# Fitting a helical minibinder to a clostridial DUF3783 protein

The surface covered by the binder, on a DUF3783 domain-containing protein from Clostridia, ran from one helix, across a loop and a short strand, to further helices on the other side. It mixed hydrophobic patches with acidic and basic side chains. The minibinder, 63 residues long, laid two helices over it.

Target sequence: MPMNTPTILLYNLDNPRGAKIRRMCLPLRLRTALVPREAYGLPLGELAEGVVPEAPYDGDGFDDEMLLIVNCPGPLLDLFLQAFRRQKLAPVRLKAVLTPTNREWDSVALHAELCRERQAIAEGQAAHRKGQDGE

Starting binder sequence: MEDFAKRLKESKEILRVLIKSYRRGARELRNGEVKDEEDREYILEEMESLFEMIIFVIREAQR

Structure prediction before any mutation:
Amino acid sequence: MPMNTPTILLYNLDNPRGAKIRRMCLPLRLRTALVPREAYGLPLGELAEGVVPEAPYDGDGFDDEMLLIVNCPGPLLDLFLQAFRRQKLAPVRLKAVLTPTNREWDSVALHAELCRERQAIAEGQAAHRKGQDGE
Amino acid sequence: MEDFAKRLKESKEILRVLIKSYRRGARELRNGEVKDEEDREYILEEMESLFEMIIFVIREAQR
């Protein structure tokens, strides 16, 4: 049986806002960790396990806030989402769950895929709405 | 196809929570159960993020 600790990985939140999110997680027994740009090149699975990169990532990275949710059972995820709302902490728009599929990706790829998905959803909605209006 | 069903089943609990949270936000907006405009904007933005997460999980299962 896997005994992996539920964890929230925080991107571009080394600031007072990120500190509030980390404090919110303490009573929930969620581990939190800030992801430094140097680690952006690691496979997400290794990043989640705390692997230190041999060669620091030296690209441009990204500045968007992002959360990667690791090994979080459904009831705990629900508590996390409810606490976020109850405390009126501004939402972190980009969120993903670590999966067997994406564990081989790195942080840059994850961010790009989340942005692509958001854009595709927005473009699909705009195109569909335009076609329906028929004007 | 068997791989998609298996991966989706493995994500079932997470998807259930995300969908529940999305529906809760929608219900609060419909029922006028928001405290102010800032609260309304929070709920709308979080619902967009939840929708994106749901779609992302489903598409990953399709790979």

All structures and binding changes described here were predicted by computation, not observed in experiments. Each variant was made from the best design so far, called the template, and compared with it. Below, residues numbered up to 63 belong to the binder, and higher numbers to the target.

## Charged residues around the interface

Glu46 to Asn, in binder helix 2, was predicted to be harmless. The glutamate had formed a salt bridge with target Lys95, whereas the neutral asparagine rested against Pro91. The bridge appeared dispensable, but the variant offered no advantage and was not kept.

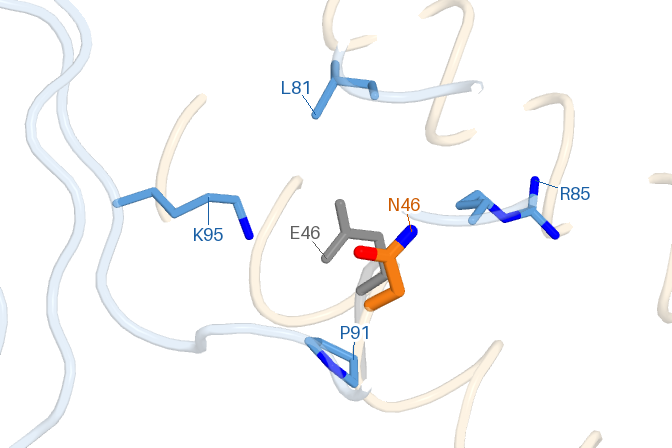
Glu46 to Asn near target Pro91 and Lys95, with the old side chain in gray, the new one in orange and target residues in blue. Throughout, dashed lines are the polar contacts of just the one model drawn; only those that persist from model to model count as bonds in the text.

Glu13 to Val, in helix 1, was expected neither to help nor to hurt. Valine could not reproduce the hydrogen bond to the backbone of target Gly74 and only grazed that residue. New contacts elsewhere, including a hydrogen bond from binder Ser21 to target Asp78, may have compensated. The template stood.

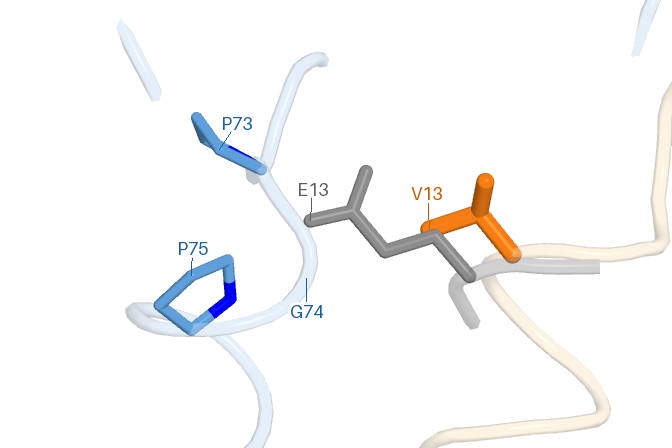
Glu13 to Val beside target Pro73, Gly74 and Pro75.

At the binder's C-terminus, Arg63 to Tyr left the modelled interface about as good as before. Tyrosine preserved the contact with target Thr101, leaned on Trp105 and hydrogen-bonded to Glu113. These added contacts brought no clear benefit, and arginine was retained.

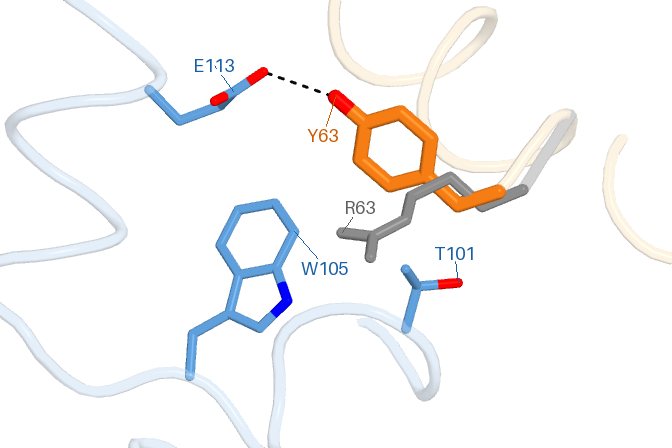
Arg63 to Tyr with target Thr101, Trp105 and Glu113.

Arg24 to Met, in helix 1, was level with the template by the score. Arginine had paired with target Asp78 and touched Gln82, while methionine found no lasting partner. Binder Lys20 also paired with Asp78, which perhaps made the arginine redundant. The substitution was set aside.

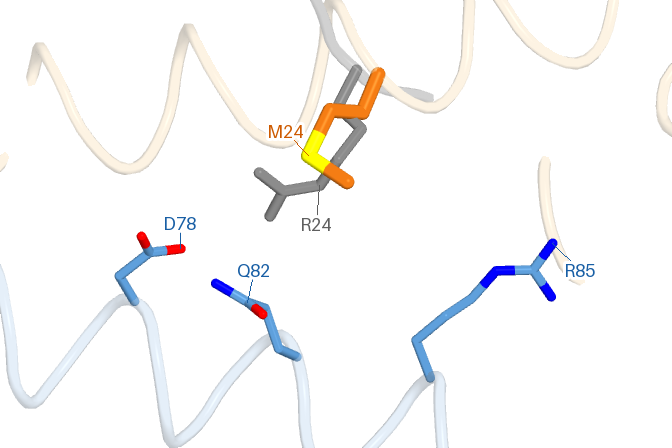
Arg24 to Met near target Asp78, Gln82 and Arg85.

## Hydrophobic side chains along the helices

One variant combined Leu18 to Glu in helix 1 with Ile43 to Asp and Phe51 to Ile in helix 2. It was predicted to be very harmful and was discarded. Leu18 had lightly brushed target Leu77 and Leu81, Ile43 had just reached Arg85, and Phe51 had lain against Ile121. The variant could not be placed reliably on the target, so its contacts were unknown. Putting charges at hydrophobic positions may have disturbed the binder's own core, although no substitution was tested alone.

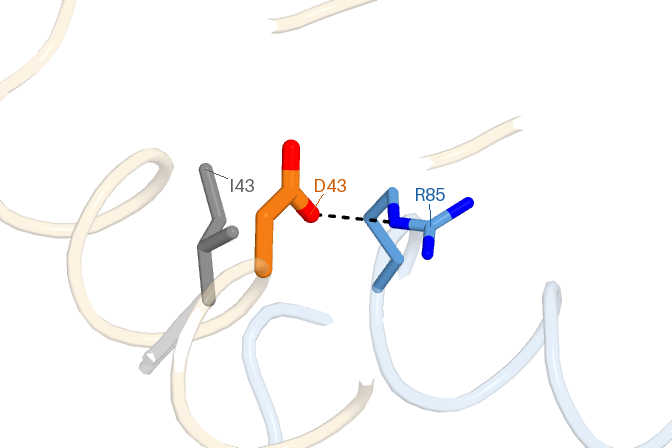
Ile43 to Asp beside target Arg85.

Ile55 to Ala, in helix 2, was predicted to make little difference. The smaller side chain still met target Glu117 but no longer reached Ile121, suggesting that this particular hydrophobic contact contributed little. Isoleucine stayed in the template.

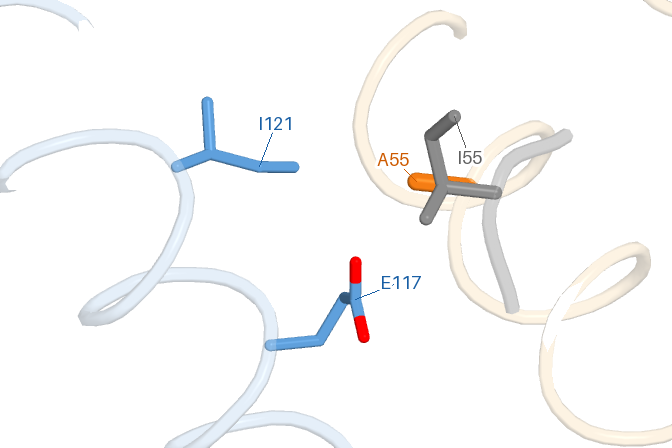
Ile55 to Ala with target Glu117 and Ile121.

## The basic patch at target Arg93 and Arg118

With Glu52 to Arg, in helix 2, the modelled interface deteriorated. Glutamate had formed salt bridges with target Arg93 and Arg118; arginine merely lay alongside Arg118. Binder Glu48 and Ser49 also lost polar interactions with Arg93. A positive charge facing a basic patch probably unsettled the surrounding network, and the variant was rejected.

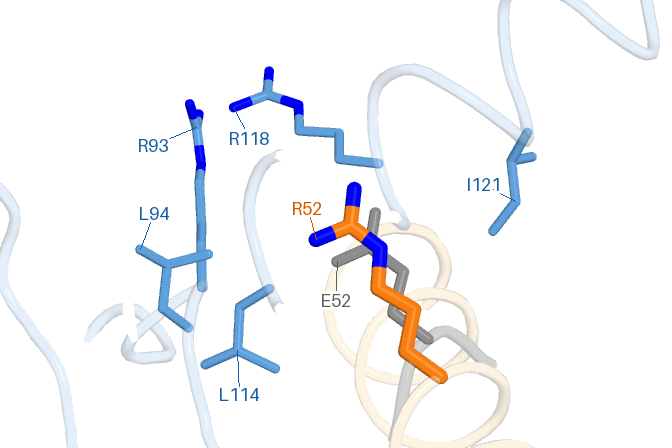
Glu52 to Arg among target Arg93, Leu114, Arg118 and Ile121.

Glu48 to Ala, one helical turn away, was predicted to be harmless. The salt bridge to target Arg93 disappeared, leaving only a faint contact. Glu52 remained available to that arginine and may have sufficed. The template was unchanged.

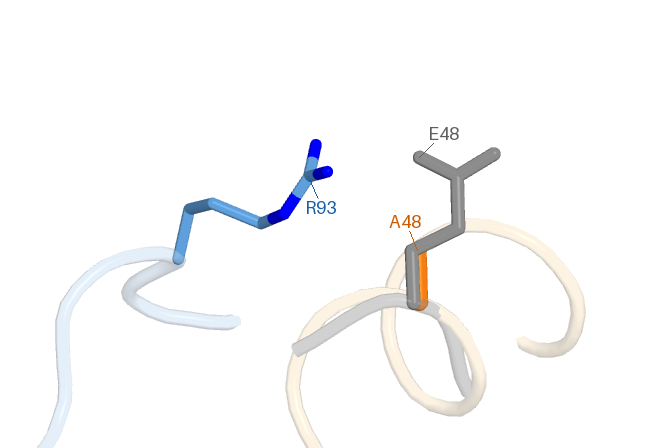
Glu48 to Ala beside target Arg93.

## The polar site at target Thr99 to Asn102

Arg24 to Gln, Phe51 to Ile and Glu60 to Asn together gave a variant that was inferior by the score. Gln24 rested on target Arg85 in place of the former contacts with Asp78 and Gln82, and Ile51 lost touch with Ile121. Near the end of helix 2, Asn60 touched Thr99 but lacked the glutamate's hydrogen bonds to Thr99, Thr101 and Asn102. Any of these losses could have mattered, and none of the substitutions was kept.

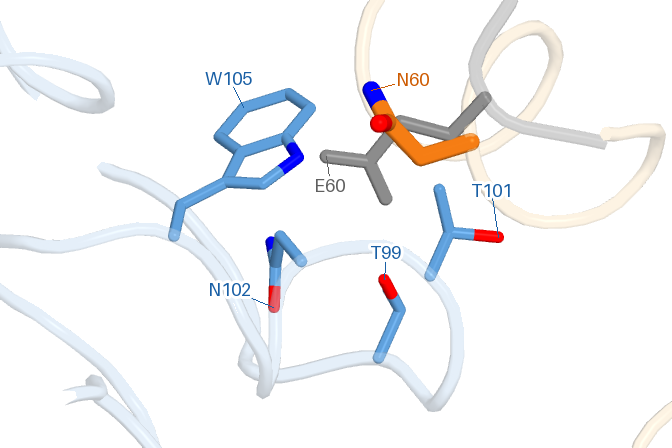
Glu60 to Asn with target Thr99, Thr101, Asn102 and Trp105.

Leu50 to Phe in helix 2, made with Glu60 to Asp and Arg63 to His, was expected to have no net effect. Phe50 met target Leu81 more fully than leucine had, while His63 drew back from Thr101. Asp60 hydrogen-bonded to Thr99 and Thr101 but not to Asn102. Gains and losses may have cancelled, and the template remained.

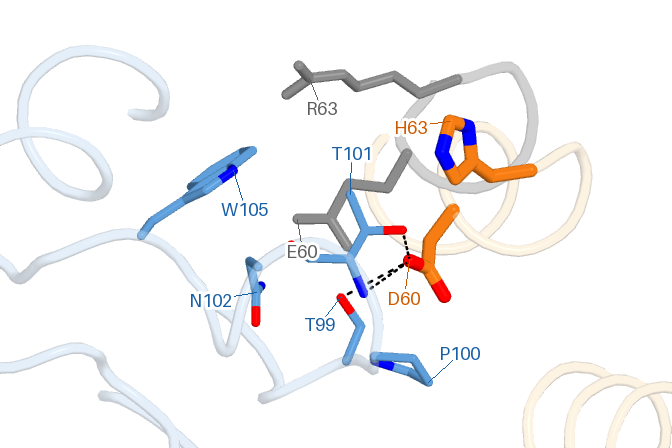
Glu60 to Asp and Arg63 to His near target Thr99, Thr101 and Asn102.

## The central strand and its flanks

Met53 to Leu, in the middle of helix 2, was predicted to be helpful. Methionine had contacted Lys95 on the target strand, and leucine reached Ala96 as well. Binder Tyr42 gained hydrogen bonds to the backbone of target Phe84 and Leu89, although Phe56 and Glu60 gave up some packing. Leucine, branched and less flexible than methionine, probably fitted the strand more snugly. This variant became the template.

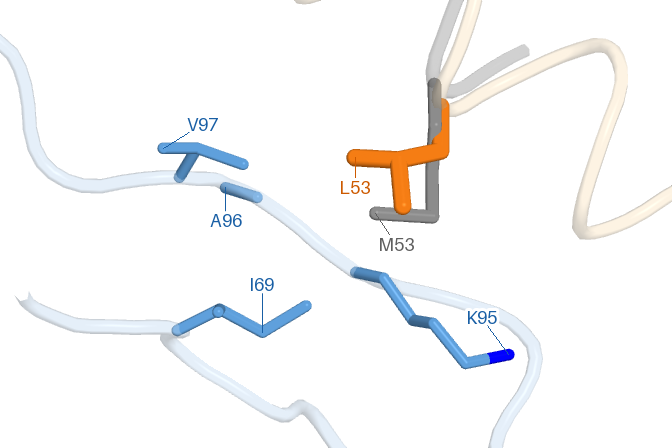
Met53 to Leu against target Ile69, Lys95, Ala96 and Val97.

Met1 to Pro at the N-terminus, with Ser49 to Asn and Glu52 to Ala in helix 2, was neutral by the score and was not adopted. Position 1 made no stable contact in either form. Ala52 touched target Arg118 but lost the salt bridge to Arg93, while Asn49 exchanged serine's hydrogen bonds for one to Arg118. Removing the charge at position 52 thus seemed easier to tolerate than reversing it, though Asn49 may have compensated.

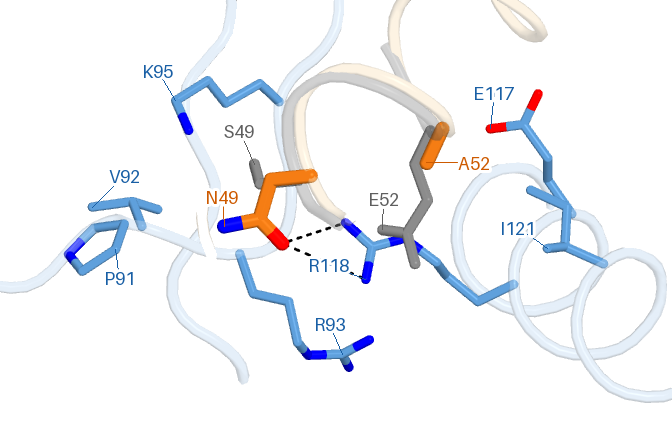
Ser49 to Asn and Glu52 to Ala near target Arg93, Lys95 and Arg118.

When Glu2 to Pro, Arg7 to Glu and Ser21 to His were combined in helix 1, the modelled interface improved. Position 2 still had no regular partner, and position 7 stayed against target Pro100. Serine had scarcely reached the target helix, whereas His21 hydrogen-bonded to Asp78 and nestled against Leu81 and Gln82. Its polar ring offered a plausible explanation, but its effect was not isolated. All three substitutions entered the template.

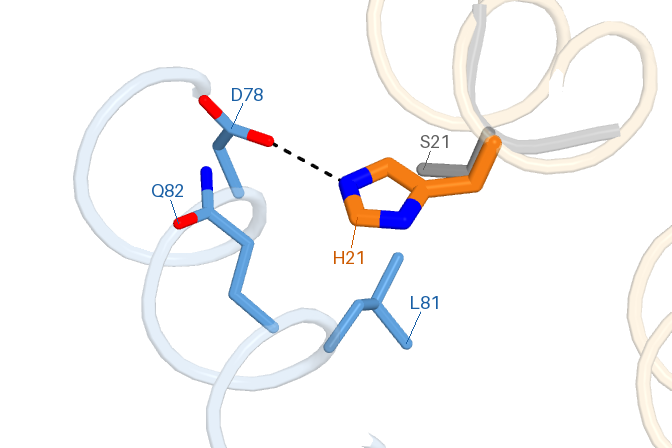
Ser21 to His with target Asp78, Leu81 and Gln82.

Leu53 to Arg was expected to hurt. Arginine hydrogen-bonded to the backbone of target Lys95 and still lay against that residue, but lost leucine's contact with Ala96. The new bond probably could not repay the cost of placing a positive charge in a largely nonpolar site beside a lysine. Leucine was retained.

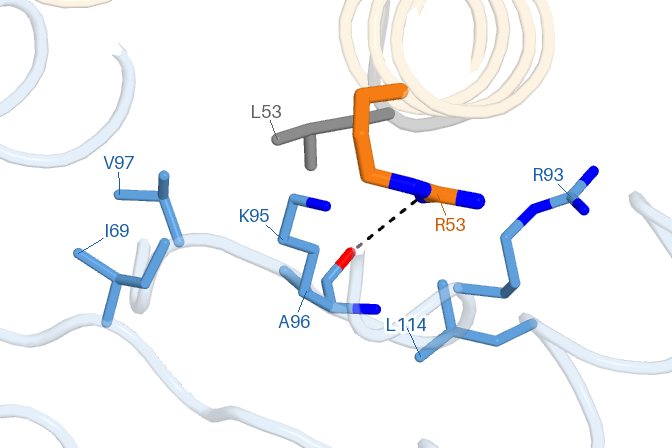
Leu53 to Arg among target Ile69, Lys95, Ala96, Val97 and Leu114.

## Charge pairs along helix 2

Glu48 to Asp left the modelled interface neither better nor worse. The shorter acid touched target Arg93 without forming the salt bridge. As with alanine at this position, the bridge seemed optional, and the template kept its glutamate.

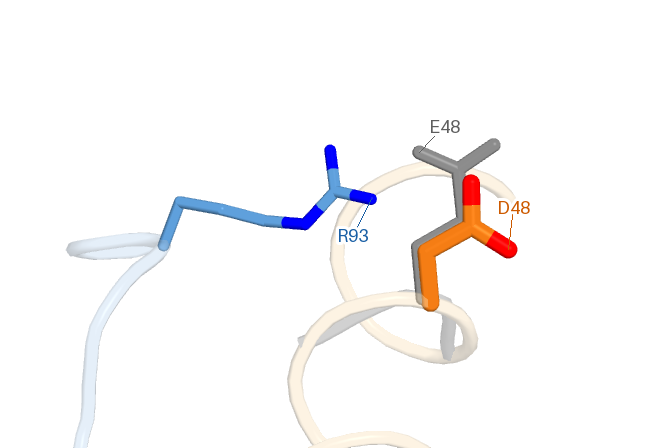
Glu48 to Asp beside target Arg93.

The combination of Glu48 to Asp, Arg59 to Lys and Glu60 to Met was predicted to be harmless. Here Asp48 did pair with target Arg93, and Lys59 added a salt bridge with Glu113 to the existing one with Glu117. Met60 lost the side-chain hydrogen bonds but spread over Thr99, Thr101, Asn102 and Trp105, with its backbone bonded to Thr101. Packing may have stood in for polar contacts. The variant was not carried forward.

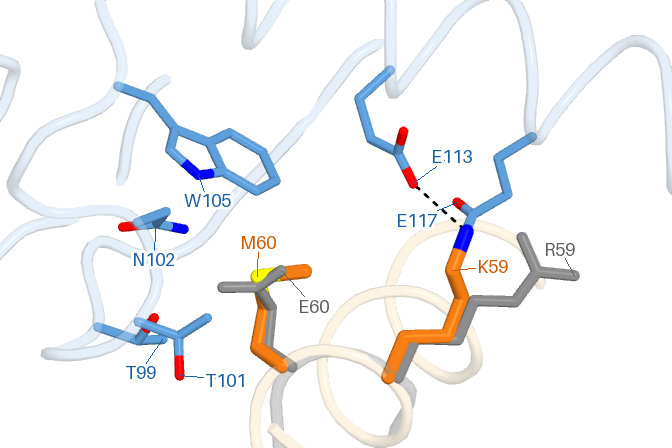
Glu60 to Met and Arg59 to Lys with target Thr99, Thr101, Trp105, Glu113 and Glu117.

## The interface as a whole

The best design carried Glu2 to Pro, Arg7 to Glu, Ser21 to His and Met53 to Leu. By the score, it was far superior to the starting binder.

Final binder sequence: MPDFAKELKESKEILRVLIKHYRRGARELRNGEVKDEEDREYILEEMESLFELIIFVIREAQR

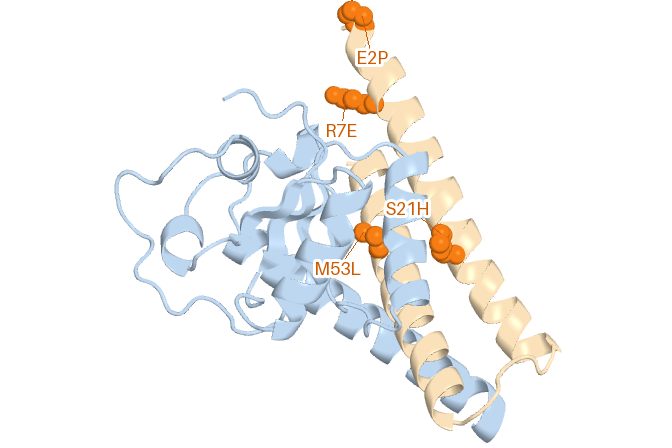
The final complex, with the target in pale blue, the binder in pale orange and side chains that differ from the start as orange spheres.

The predictions favored a compact hydrophobic side chain over target Lys95 and Ala96: at binder position 53, leucine surpassed both methionine and arginine. They also favored the set of substitutions that placed His21, able both to pack and to hydrogen-bond, against target Asp78, Leu81 and Gln82.

Other modelled packing came from binder Ile14, Val17 and Leu18 around target Leu77, from the aromatic Tyr42 beside Arg85 and Pro91, and from Phe56 against Val97, Leu110 and Leu114. None of these was varied alone, so their importance was inferred from the structure.

Positions 13, 24, 46, 48, 55 and 63 each tolerated substitution. In combined variants, position 60 accepted aspartate or methionine, while asparagine remained in doubt. Glutamate suited position 52, facing target Arg93 and Arg118, although alanine was tolerated alongside Asn49. The predictions argued against arginine at position 52 or 53 and, less certainly, against acids at hydrophobic positions 18 and 43 or isoleucine in place of Phe51.